# Editing a minibinder against a DUF7688 protein

The surface this binder covers belongs to a DUF7688 domain-containing protein from Bacteroidales. It runs from an acidic loop, across a helix bearing nonpolar side chains and a lysine, to a pair of largely hydrophobic strands. The binder is a helical minibinder of 94 residues.

Target sequence: MKTEIRQNGKVILSSTDDISIPMIFKNLCGKNFSGDEYRNYLRTVCRDIGVTTGAIEYYAYNVLIEKATIPEF

Starting binder: SRRNKLLKLLKEMMGSKYDKMSEKEQEKALVDAIVSDAEIDLLKVKKLKENGNKEEAEEEKKKMLKFLKEEVKKTKDPKNKEKLKEQIKLHEAV

Backbone model:
């Protein structure tokens, strides 16, 4: 197991897949969206995976790679 | 494969919209997804090196460079090729 999304010290998602977790993290940051698509994504995905507004972190090899903030939605 | 995983994620995001796009539109969407993947991989490589994980960083760098070079060969549009080549350049520099 090599990649994780964490929030409030809790592992929310983890995978040995090179791609899923980092791309989900970029989506949660809004990097891959425009307009209302981002808020709709947040409503669906945050409910499904159990993340809330506030800080999230992306880890690889137990190293913090990047931080972001999920806005109100 | 990395391409197929990215394509699966792209199709999940776009739903039926992806299948209704032209081949040119599909290539642009896939290339944009590949660039997005490469951008966060670059952060991973940099952070692993900073943390002293040099072997892991080099392995990630080599895997991404191999993937990007293969995707340049498969890409038809010059603008899309240029986006991929820029990511190659950035990864070679780190």

All structures and binding effects described here are inferred by computation, and none has been observed in an experiment. Each step edits the baseline, meaning the best design so far, and every edit is to the binder.

Step 1. Q: What does K47→W do in helix 3? A: The variant is far inferior by the score. K47 rests against the target's strand residue I65, whereas the tryptophan version cannot be placed reliably on the target. A bulky ring may fit poorly where a flexible chain lay, but there are no trustworthy new contacts to confirm this.

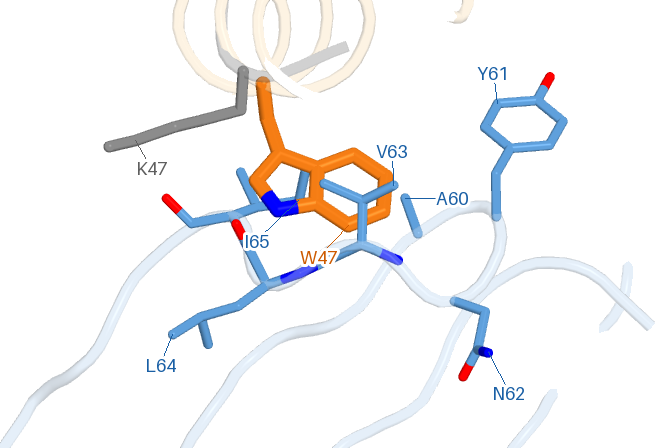
K47→W overlaid on the earlier pose, with the old side chain gray, the new one orange, and target residues A60 through I65 blue. Only one of the repeated predictions is pictured each time, with dashes for its possible hydrogen bonds; the discussion ignores those that don't recur across predictions.

Step 2. Q: How does E39→M, in the same helix, fare? A: By the score it is far inferior, so the starting design stays. E39 forms a salt bridge with K26 on the target's helix. Methionine has similar reach but no charge, and the variant has no dependable modelled placement, which suggests the charge pair helps locate the binder.

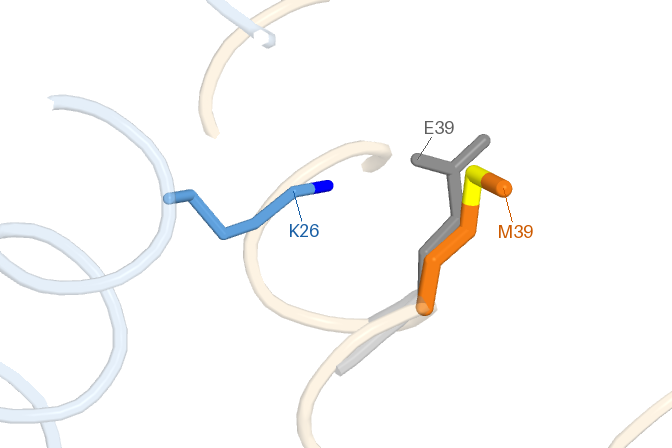
E39→M overlaid on the earlier pose, beside target K26.

Step 3. Q: What follows from K44→S in helix 3? A: This design is far superior by the score and becomes the baseline. The lysine lay against target A60 and I65, while serine touches only I65. Elsewhere, binder M13 and D37 gain contacts with target N27 and M23, and some others lapse, including binder K5's salt bridge to target D17. Removing a long, charged chain from a nonpolar patch may let the helix settle more comfortably.

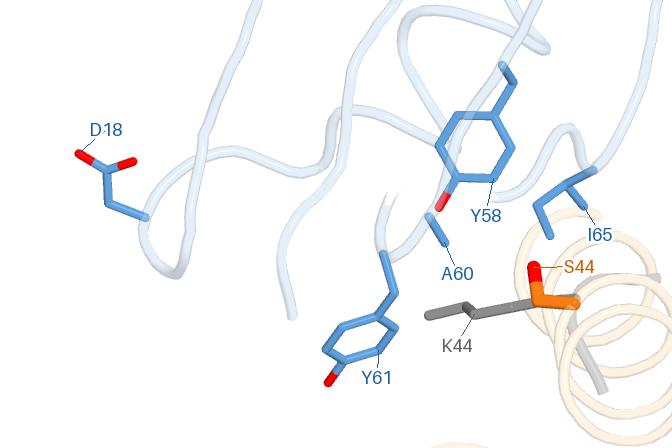
K44→S among target Y58, A60, Y61 and I65.

Step 4. Q: What about K47→R? A: It is about level by the score and is not kept. Arginine preserves the contact with target I65 and adds a hydrogen bond to its backbone. Unlike tryptophan, it remains long, flexible and positive, which may be why it is tolerated.

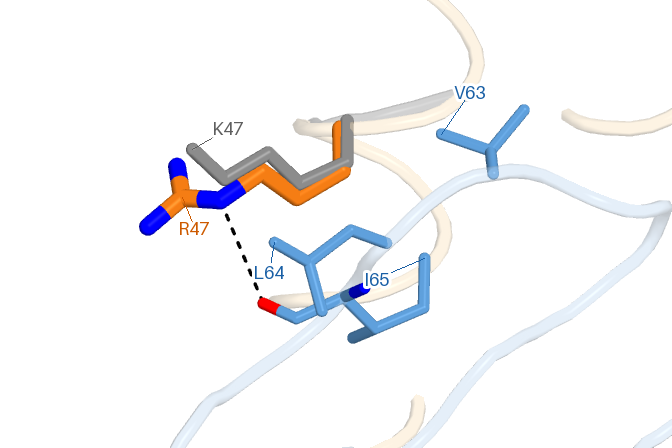
K47→R beside target V63, L64 and I65.

Step 5. Q: How does I40→V, midway along helix 3, compare? A: It is inferior by the score, and isoleucine stays. I40 nestles among target P22, F25, K26 and Y58. Valine, one carbon smaller, no longer reaches F25. Although binder E60 gains a contact with target Y61, the looser hydrophobic fit is the likely cost.

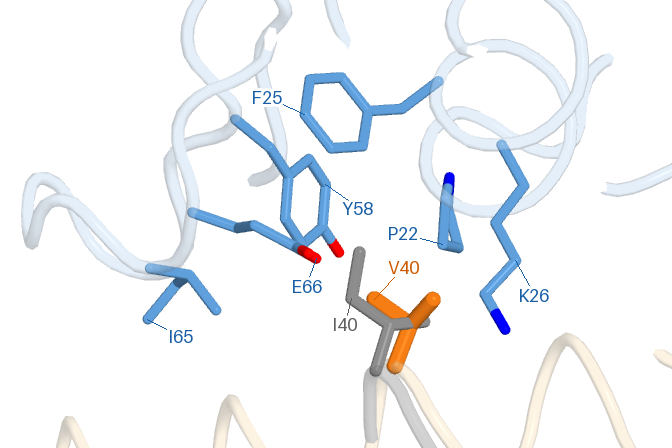
I40→V among target P22, F25, K26 and Y58.

Step 6. Q: What happens with K17→R in helix 2? A: The score is essentially unchanged, and the baseline stands. Lysine touches the target's E37, and arginine turns that into a salt bridge. Binder S36 gains a hydrogen bond to target N32, while binder M13 leaves target N27. These shifts may offset one another, or a charge pair here may simply be worth little.

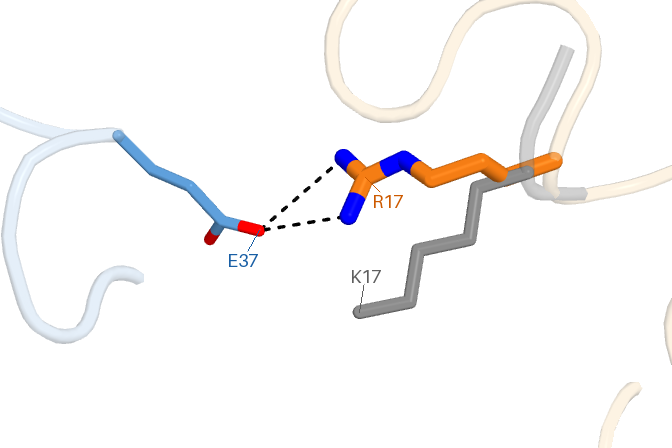
K17→R near target E37, with the old binder overlaid on the new pose.

Step 7. Q: What do D37→Y/K47→R do together in helix 3? A: The pair is superior by the score, and both edits carry forward. D37 touched only target M23. Tyrosine spreads across target D18, I19, P22 and M23 and hydrogen bonds to the D18 backbone, while R47 again bonds to the backbone of target I65. Binder R2 and K5 also gain salt bridges to the acidic loop. Since K47→R alone made little difference, the tyrosine's broader coverage probably drives the gain, though the two edits may cooperate.

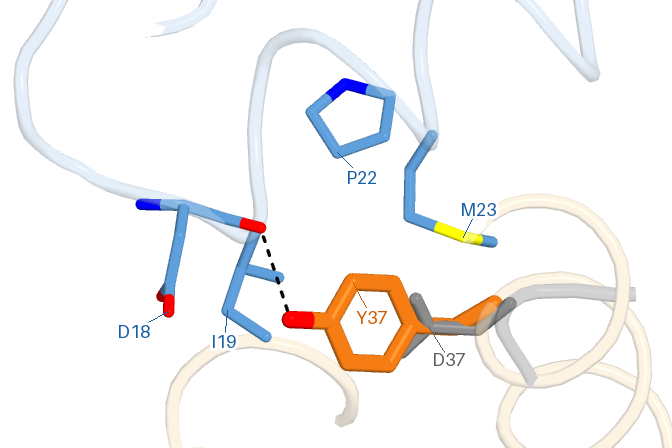
D37→Y beside target D18, I19, P22 and M23.

Step 8. Q: Where does S44→N land? A: It roughly ties the baseline by the score, so serine remains. Asparagine gives up target I65 to touch and hydrogen bond with target Y58, and binder Y37 slips off target P22. This looks like an even trade between two compact, neutral side chains.

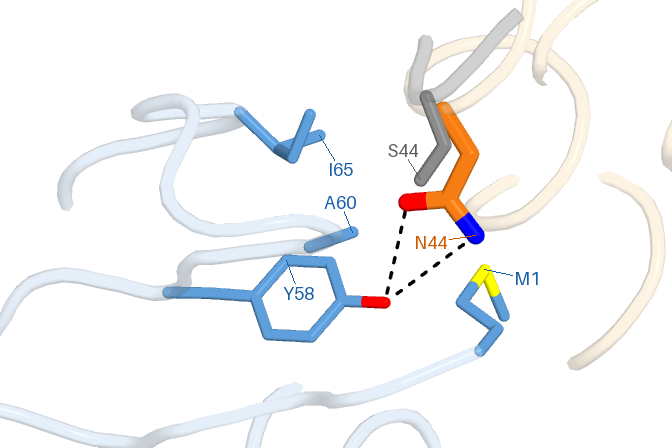
S44→N with target M1, Y58, A60 and I65.

Step 9. Q: What is the effect of E39→Y? A: The result is far inferior by the score and is dropped. The salt bridge to target K26 disappears, and tyrosine only grazes that lysine. Together with step 2, this points to a need for negative charge that neither a flexible nonpolar chain nor an aromatic ring can meet.

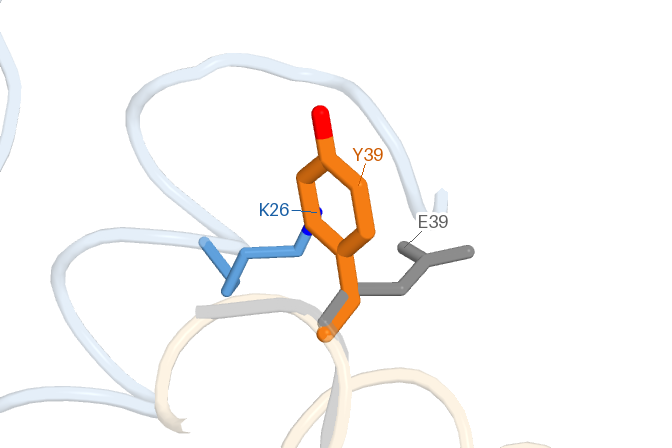
E39→Y beside target K26.

Step 10. Q: How does the design respond to Y37→M/I40→T? A: It comes out inferior by the score, and neither edit is kept. Methionine retains only target I19 from the tyrosine's patch. Threonine keeps target Y58 and hydrogen bonds to target K26 and E66, but loses the packing against P22 and F25. Binder E39's salt bridge also goes, as do hydrogen bonds from binder S36 and R47. The new polar contacts apparently fail to cover these losses, though the blame cannot be divided between the edits.

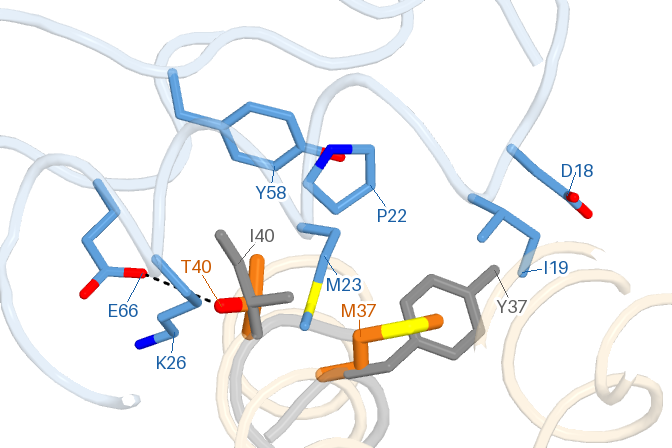
Y37→M/I40→T with target I19, P22, M23, K26, Y58 and E66.

Step 11. Q: What does E56→W do in helix 4? A: By the score it is comparable to the baseline, which stays. Glutamate and tryptophan both lie against the target's loop residue Y61, and binder L9 loses touch with target I19. That such different side chains fare alike suggests a permissive position.

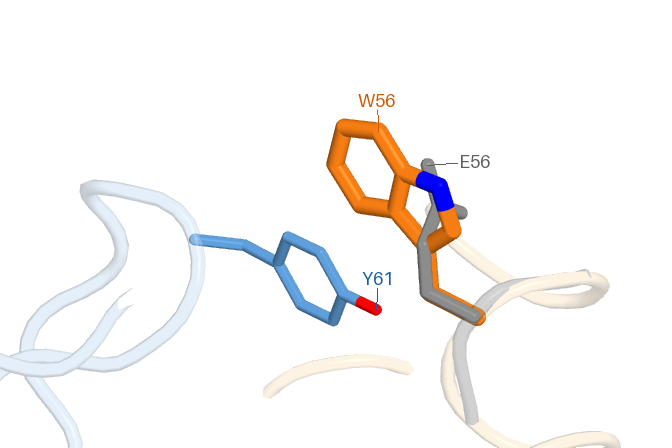
E56→W beside target Y61.

Step 12. Q: And L48→Q, late in helix 3? A: The score hardly moves, and leucine is retained. Glutamine keeps leucine's contacts with target Y61 and V63 and adds a hydrogen bond to the backbone of target A60. Binder M13 meets target N32, while binder K63 loses its salt bridge to target D18. A polar chain seems acceptable if it covers the same surface.

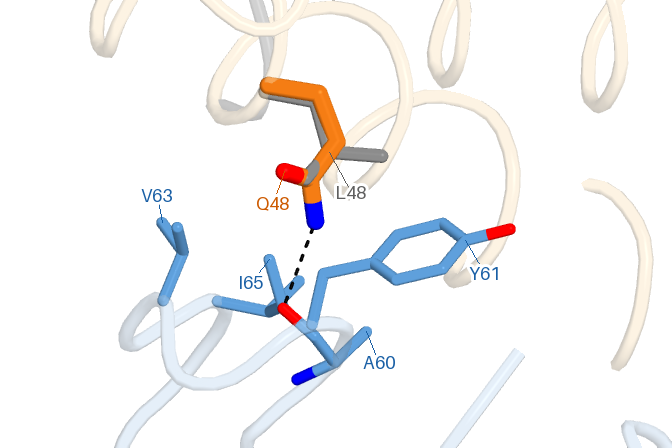
L48→Q among target A60, Y61, V63 and I65.

Step 13. Q: What comes of L48→P? A: Proline is far inferior by the score and is set aside. It leaves target Y61 and V63 for I65, which in turn loses binder S44 and gains binder L43. Proline lacks the backbone hydrogen bond donor a helix relies on, so local distortion may compound the loss of contacts that glutamine preserved.

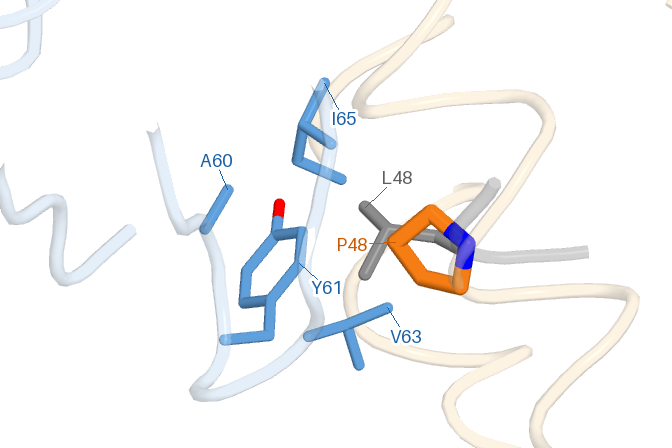
L48→P among target A60, Y61, V63 and I65.

Step 14. Q: How does A33→L, earlier in helix 3, fare? A: It is superior by the score and joins the baseline. Alanine scarcely reaches target M23, whereas leucine lies against both M23 and N32. Binder K5 gains a salt bridge to target D18, while binder L9 and Y37 lose target I19 and P22, respectively. Filling the space beside a nonpolar methionine plausibly explains the gain.

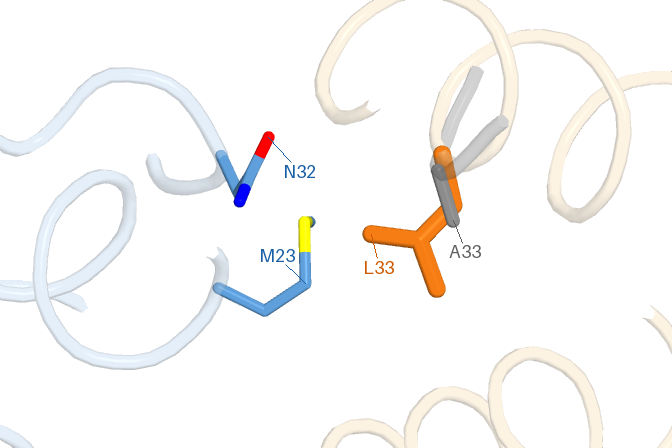
A33→L beside target M23 and N32.

Step 15. Q: What happens with Y37→H? A: The two are about equal by the score, so tyrosine stays. Histidine keeps target I19 and M23 but loses D18, including the backbone hydrogen bond. A ring over the nonpolar pair may therefore matter more than that bond.

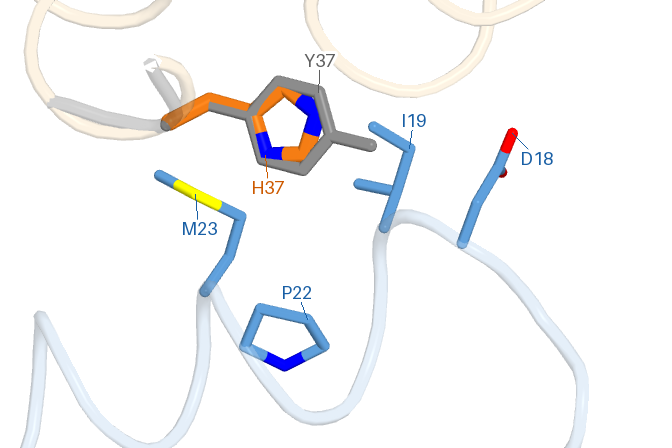
Y37→H with target D18, I19, P22 and M23.

Step 16. Q: What does L43→E do in helix 3? A: It is on a par with the baseline by the score and is not adopted. Leucine touches target E66, while glutamate touches I65 instead, and binder R47 loses its hydrogen bond to that residue's backbone. An acid near E66 might be expected to repel it, and the contacts do not clearly explain why so little changes.

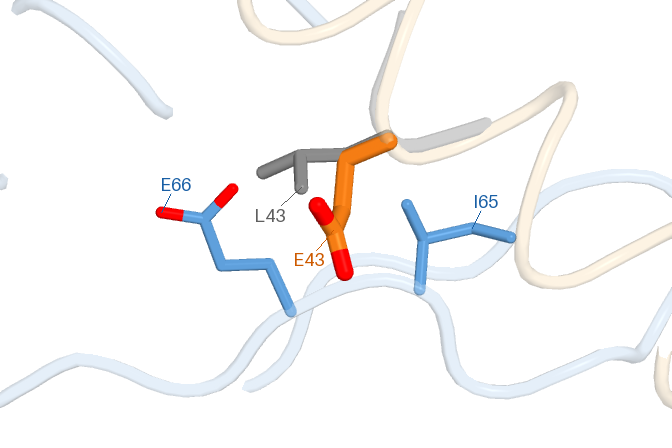
L43→E beside target I65 and E66.

The best design overall comes from step 14 and carries A33→L/D37→Y/K44→S/K47→R. It is far superior to the start by the score, and its interface is predicted with confidence.

Final binder: SRRNKLLKLLKEMMGSKYDKMSEKEQEKALVDLIVSYAEIDLLSVKRLKENGNKEEAEEEKKKMLKFLKEEVKKTKDPKNKEKLKEQIKLHEAV

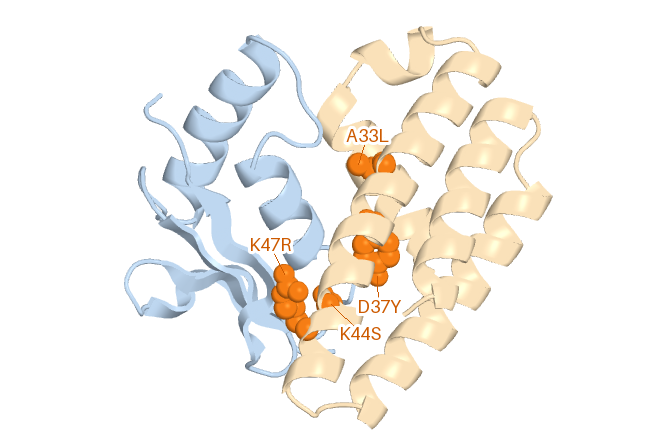
The whole final complex, with the target pale blue, the binder pale orange, and side chains that differ from the start as orange spheres.

So what does this target want? The predictions favor a binder whose helix 3 spans the target's helix and strands, with R2 and K5 from helix 1 meeting the acidic loop. On the binder, they favor glutamate at 39 to pair with target K26, and isoleucine at 40 to reach target F25 and Y58. They also favor leucine at 33 against target M23, a ring at 37 over target I19 and M23, and a compact, neutral residue at 44. Lysine or arginine suits 47, and leucine or glutamine suits 48, while 17, 43 and 56 tolerate the edits tried.

For predicted binding, avoid removing the charge at 39, shrinking 40, or placing lysine at 44, tryptophan at 47 or proline at 48. An extra hydrogen bond or salt bridge alone should not be expected to help.